# Fitting a minibinder to a Pedobacter amidase immunity protein

How do you cover a greasy patch that has charges all around it? At this site, the target's L34, M101, M102 and I105 offer nonpolar surface, while E24, E31 and E106 carry carboxylates that are costly to bury without a partner.

The target was a type VI secretion system amidase immunity protein from Pedobacter, possibly just one domain of it: MGILLYTGGCKVRKNEAMEAILKERRQWMKEYALCSCLSLVGKQDTAFRNDISQTVYVEITDYSRTTKNNLYNAVDSLAYKAFNSITPTQIADYEGKKPYMMSCIEFSQSEELDSLIRRYDYQIQNNP

The starting point was a 72-residue minibinder: SKKLRKAIRKLFPAFDKAKKAYKEALANGEEPGDFLVLLPPEAFAKMDPNDPYYPAYAELYRAYQAFLKAMQ

Predicted structure:
């Protein structure tokens, strides 16, 4: 009990600090994933798409794309799959339209994306 | 700057609130409209301000507009 308070508590706090870092950085990647998905909606806006593929990661994560290229590529690939899986709504006033915003938000919070990102925890915990 | 990150972090909880309100409306046999499907300004403008779900939808609409502005 006392040893855990002084020495074991130190080890537990280090693990808690690491988990807090991972949680924050996984959240960065989920926020990036949202933007990656939405960039595919705005195909008419080339500047918007270019920002997602080239610069938006700087505004959302502290990472360099080149140092974590495989992580970004994996997220982009999954966002592409999610985007292409969006089906048109059958709500009468909006029949035939796709619910892009709702679908991309749900994708960014999905268990599939969370599992993908967690497979990169080792890379995610490293500094940019 | 981290303006886009801040906008998204307001968007996610606002979306969760609005999605919960939407599911409650459906469970109560109500027709909550198409706001959450497409998020169009005209659908929000038609929403009844006295609707018990209006505060959640208004919060989402404002967060969504801030997000679009941050994406520019």
């Amino acid at each position: 009990m006392g040893i855990l308070l002084y020495t074991g508590g130190c080890k537990v706090r280090k693990n808690e600090a690491m988990e807090a870092i991972l949680k924050e950085r996984r959240q960065w990647m989920k926020e990036y994933a949202l933007c990656s998905c939405l960039s595919l909606v705005g195909k008419q806006d080339t500047a918007f798409r270019n920002d997602i593929s080239q610069t938006v990661y700087v505004e959302i994560t502290d990472y360099s794309r080149t140092t974590k290229n495989n992580l970004y590529n994996a997220v982009d690939s999954l966002a592409y799959k999610a985007f292409n899986s969006i089906t048109p709504t059958q709500i009468a006033d909006y029949e035939g339209k796709k619910p892009y915003m709702m679908s991309c938000i749900e994708f960014s919070q999905s268990e599939e994306l969370d599992s993908l990102i967690r497979r990169y925890d080792y890379q995610i915990q490293n500094n940019p | 700057s981290k303006k886009l990150r801040k906008a998204i972090r307001k968007l996610f909880p606002a979306f969760d609130k609005a999605k919960k309100a939407y599911k409650e409306a459906l469970a109560n046999g109500e027709e909550p409209g198409d706001f959450l499907v497409l998020l169009p300004p005209e659908a929000f403008a038609k929403m009844d301000p006295n609707d018990p779900y209006y505060p959640a939808y208004a919060e989402l609409y404002r967060a969504y507009q801030a997000f679009l502005k941050a994406m520019q």

Every structure here was computed, and every effect on binding was judged from the modelled interface, with nothing measured. Each variant was built from, and compared with, the best design so far, which I'll call the reference.

## Helix 1 and the loop around target E106

Let's begin with K19->F, in the binder's first helix. Predicted binding was weaker, and the starting design remained the reference. The lysine had formed a salt bridge with target E106, whereas the variant could not be placed reliably. Losing that charge pair may have mattered, since phenylalanine has nothing comparable to offer a carboxylate.

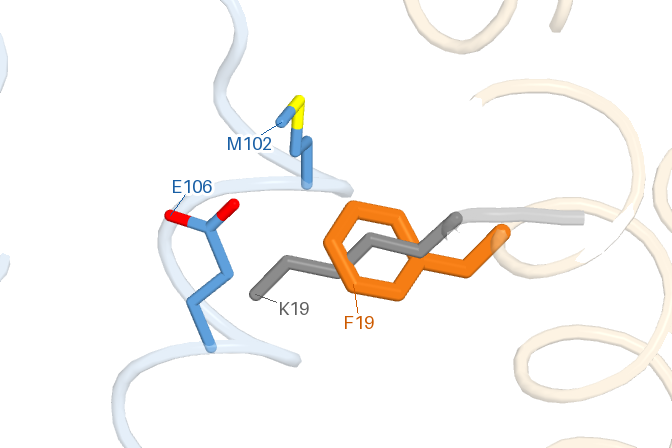
K19->F beside target M102 and E106, with the old side chain gray, the new one orange and target residues blue. Dashes in these pictures mark polar contacts in a single prediction; a bond that most other predictions lack is treated as absent in the text.

Next came L36->K, in the binder's loop. Predicted affinity was much higher, and this became the reference. Leucine had only grazed target M102; lysine lay against P99 and M102 and formed a salt bridge with E106. It plausibly suited this boundary by offering a hydrocarbon stem with a charged tip. The binder also shifted: its R5 traded a backbone hydrogen bond at target I60 for a salt bridge with E31, and its F12 reached target K30 and S108.

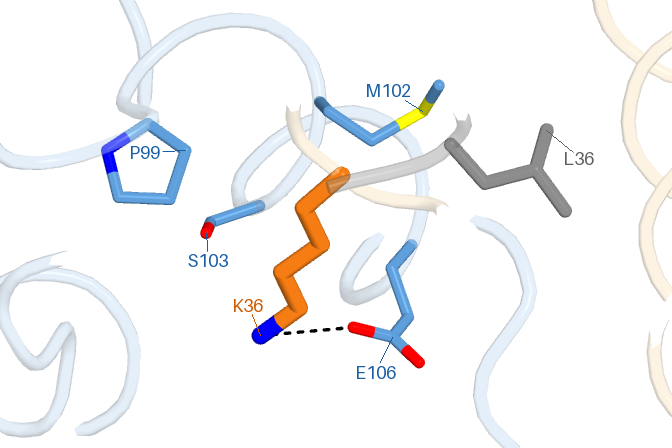
L36->K with target P99, M102 and E106, the old binder overlaid on the new pose.

With F12->Y, K36->R and P40->D together, the modelled interface deteriorated sharply. In the reference, binder F12 had nestled among target K30, E31, L34, S108 and Q109, binder K36 had paired with E106, and binder P40 had rested on Y94. The variant had no dependable pose, so I can't assign the damage to any one mutation.

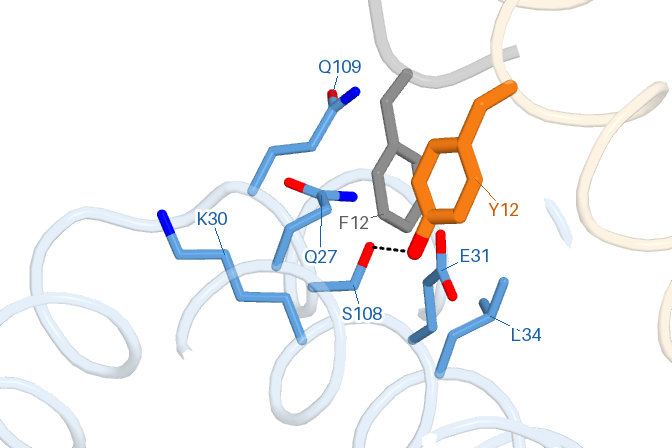
F12->Y with target K30, E31, L34, S108 and Q109.

## The helices over target L34

F67->I, in binder helix 3, was strongly disfavored by the calculation. The ring had covered target L34, L38 and M101, while isoleucine scarcely reached the two leucines, suggesting that a shorter, branched side chain could not span the patch. The pose moved too, and binder R5 lost both salt bridges as it turned toward target E59 and I60.

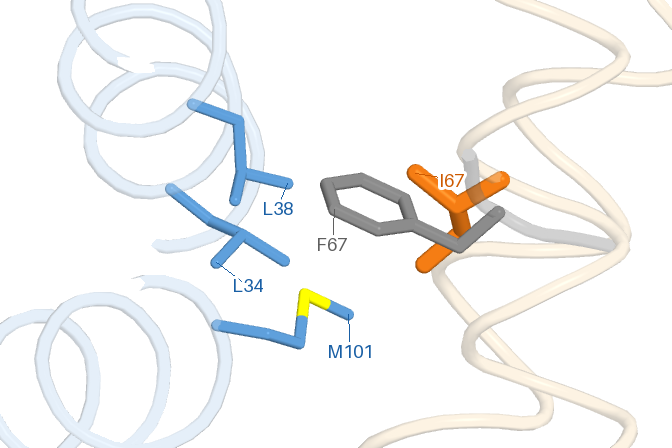
F67->I with target L34, L38 and M101, the old binder overlaid on the new pose.

The combination F12->W, D34->E and E42->Q gave much lower predicted affinity. Tryptophan picked up target Q27 but gave up E31 and L34, perhaps because the larger ring sat less well there. Binder position 34 lost its contact with target I91, and position 42 its faint touch on Y94. Salt bridges to target E24 and D93 also disappeared, leaving several possible causes.

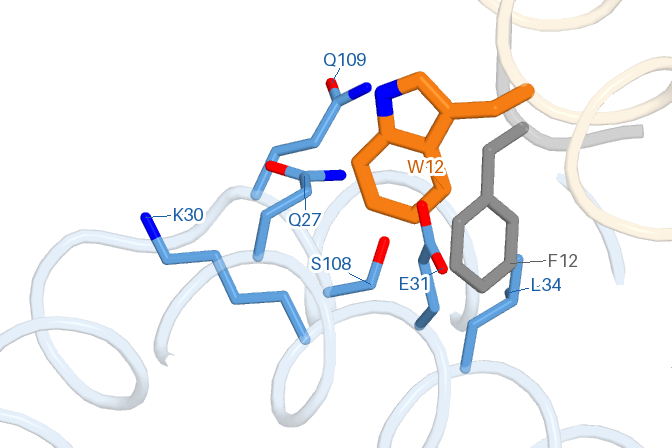
F12->W with target Q27, K30, E31, L34, S108 and Q109, the old binder overlaid on the new pose.

For S1->R, R9->N and F12->Y, predicted binding was weaker. The new arginine merely brushed target E59, and asparagine could not replace binder R9's salt bridges to E24 and E31. Tyrosine did hydrogen-bond to target S108, but the binder shifted and its K36 parted from E106. The new contacts apparently did not cover the losses.

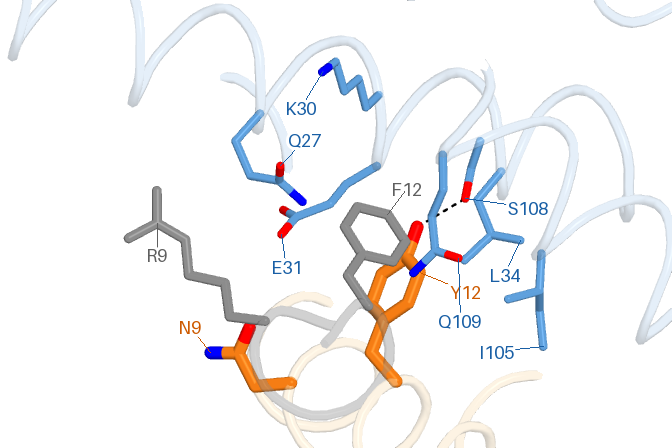
F12->Y and R9->N with target E31, L34, I105, S108 and Q109.

## The loop against target I91 and Y94

V37->F lowered predicted affinity. Valine had touched target I91 and Y94; phenylalanine kept Y94 and exchanged I91 for T89 and P99. Meanwhile, binder R5 lost its salt bridges to target E24 and E31, so extra bulk in the loop may have disturbed the seating of helix 1.

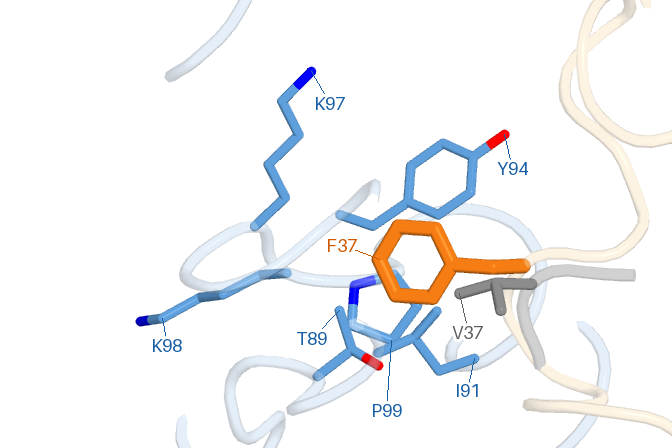
V37->F with target T89, I91, Y94 and P99.

A variant carrying S1->K, L39->Y and E42->F was heavily disfavored by the calculation. Each new side chain found a partner: lysine met target T55, tyrosine met Y94 and K97, and phenylalanine met Y94. Yet binder positions 36 and 39 both let go of target M102, and binder R5 lost E24. Covering that methionine may be worth more than adding peripheral contacts.

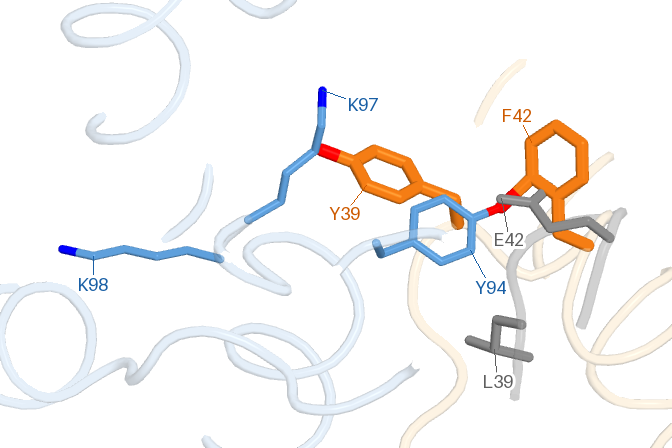
L39->Y and E42->F with target Y94, K97 and K98, the old binder overlaid on the new pose.

D34->Y alone made predicted binding much weaker. The aspartate had leaned on target I91, whereas tyrosine found no lasting partner. Elsewhere, binder R5, K19 and K36 lost contacts with target E24, E106 and P99, respectively. A small residue may help this loop keep its shape.

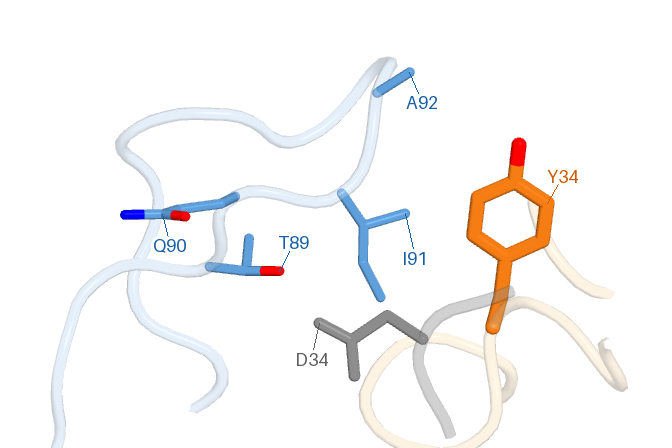
D34->Y with target T89, Q90, I91 and A92.

## The surface around target M102 and its polar rim

With R9->Q, F15->Y and P40->D, the modelled interface improved, and all three mutations joined K36 in a new reference. Glutamine replaced two salt bridges with a hydrogen bond to target E31. Tyrosine kept the old ring's contacts with target M102, I105, E106 and Q109, and aspartate hydrogen-bonded to target Y94, where proline had simply rested. Binder F67 lost target M101. Hydrogen bonds may suit this rim, but no mutation was isolated, and P40->D had also appeared in a disfavored variant.

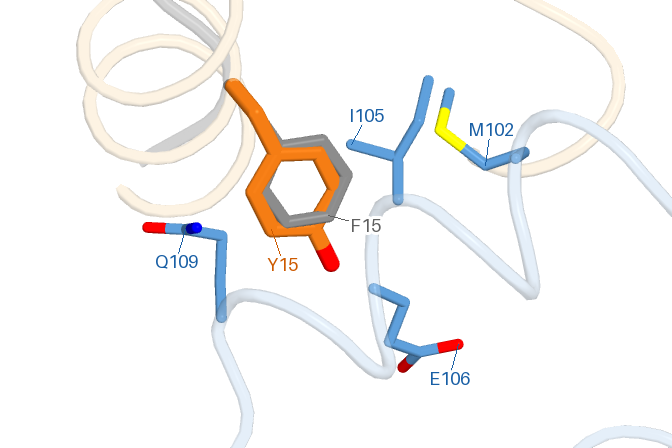
F15->Y with target M102, I105, E106 and Q109.

Then came Y15->L, K19->F and M71->Q, for which predicted affinity was far lower. No trustworthy pose emerged. Binder Y15 had spread over the target's helix and binder M71 had contacted I52, while binder K19 had by now only skimmed E106. Losing the ring or the methionine's nonpolar contact could have contributed.

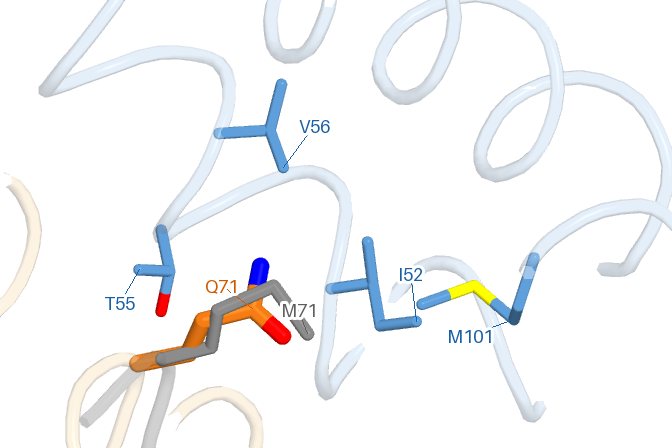
M71->Q with target I52, T55, V56 and M101, the variant overlaid on the earlier pose.

L11->S, D34->S and F35->A together caused the modelled interface to deteriorate severely. The original side chains had contacted target I105, I91 and M102, respectively. The variant's position was uncertain, but trimming all three probably removed useful packing, and it might have loosened the binder itself.

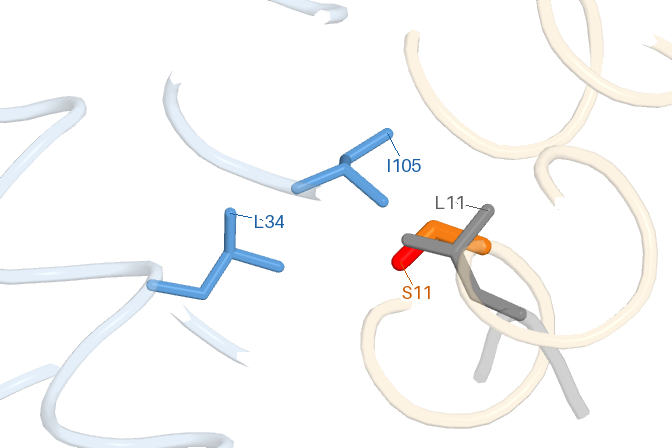
L11->S with target L34 and I105.

The calculation strongly disfavored S1->A, Y15->W and F67->L. Tryptophan retained tyrosine's target neighbors, but binder position 1 lost its backbone hydrogen bond to target E59, and leucine failed to hold target L34 and L38. That echoed the isoleucine result at binder position 67, although here the blame could be shared.

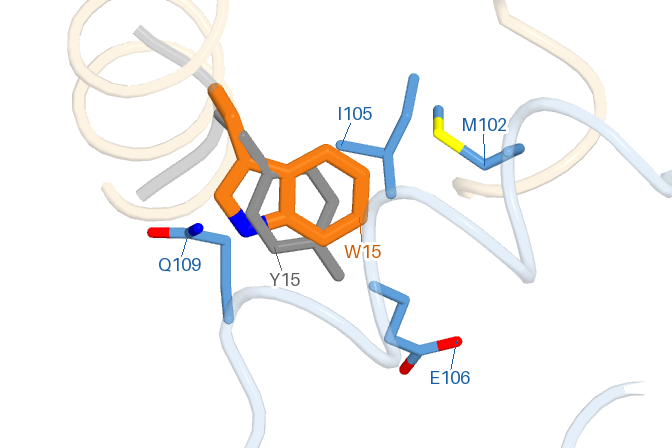
Y15->W with target M102, I105, E106 and Q109.

For D16->E, K36->M and V37->P, predicted binding was weaker. Either acid at binder position 16 hardly reached target Q109. Methionine lost the salt bridge to target E106 and most of lysine's packing, proline lost target Y94, and the pose shifted. This was consistent with a role for lysine's charge, without proving it.

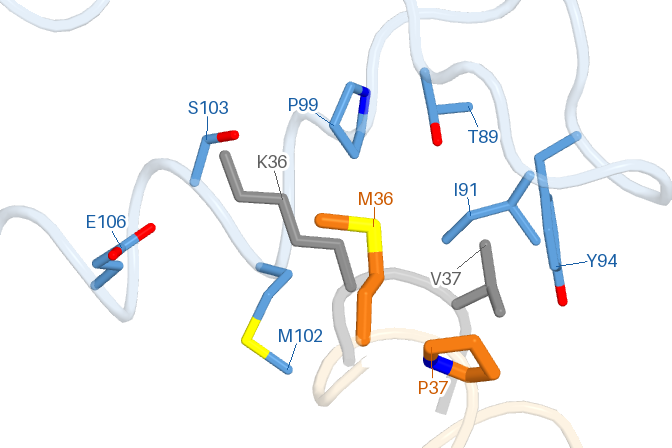
K36->M and V37->P with target I91, Y94, P99, M102 and E106.

## Helices 1 and 3 near target M101 and I105

L60->F left predicted affinity essentially unchanged, so the reference stayed. The ring turned a glancing contact with target M102 into proper packing, and binder Y64 gained target I105. The contacts don't explain why this brought no benefit.

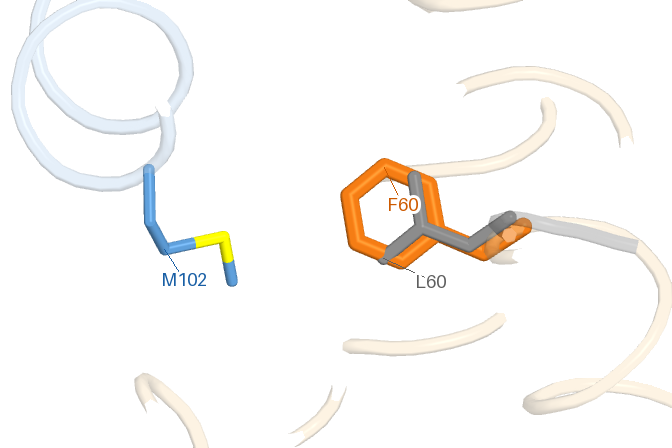
L60->F with target M102.

With Q9->R, Y15->F and Y64->F, predicted binding was much weaker. The first two mutations restored starting residues: arginine regained its salt bridges to target E24 and E31, and binder F15 kept the same neighbors. Binder F64 held target M101 and added I105. Binder R5 and V37 lost packing against target E31 and I91, respectively, but that hardly accounts for so large a drop.

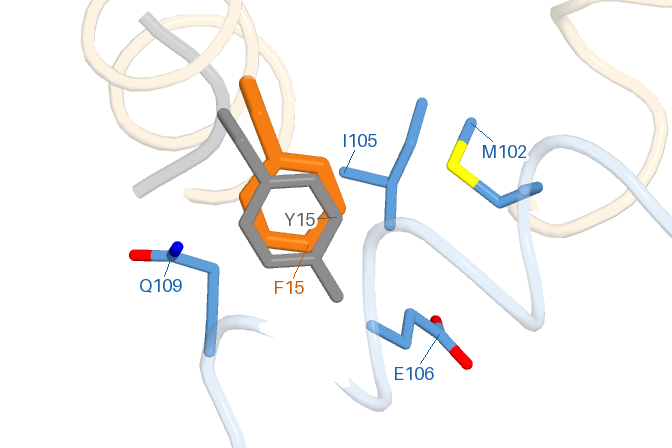
Y15->F with target M102, I105, E106 and Q109.

## What this surface asks of a binder

The best design overall carried R9->Q, F15->Y, L36->K and P40->D. Its interface was confidently modelled, and its predicted binding was much stronger than that of the start.

Its sequence was: SKKLRKAIQKLFPAYDKAKKAYKEALANGEEPGDFKVLLDPEAFAKMDPNDPYYPAYAELYRAYQAFLKAMQ

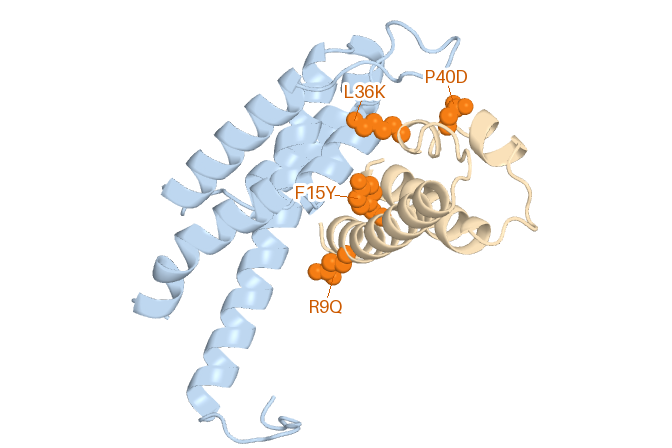
The whole final complex, with the target pale blue, the binder pale orange and the side chains that differ from the start as orange spheres.

So what should you take away? Most clearly, the predictions favored lysine at binder position 36, lying across target P99 and M102 to reach E106. They also favored phenylalanine at binder position 67, over target L34 and L38, and compact residues at binder positions 34 and 37, beside target I91.

In the favored design, binder R5 paired with target E24 and E31, while binder F12 and Y15 laid aromatic rings on the target's helices. Nonpolar packing came from binder I8, L11, F35, L39, Y64 and M71. Binder Q9, Y15 and D40 were favored as a set, and the support for F12 came only from combined mutations.

The predictions argued against shrinking binder F67, putting aromatic rings at binder positions 34 or 37, replacing binder K19 with phenylalanine and, more tentatively, uncovering target M102. Additional contacts, even salt bridges, were no guarantee of stronger predicted binding.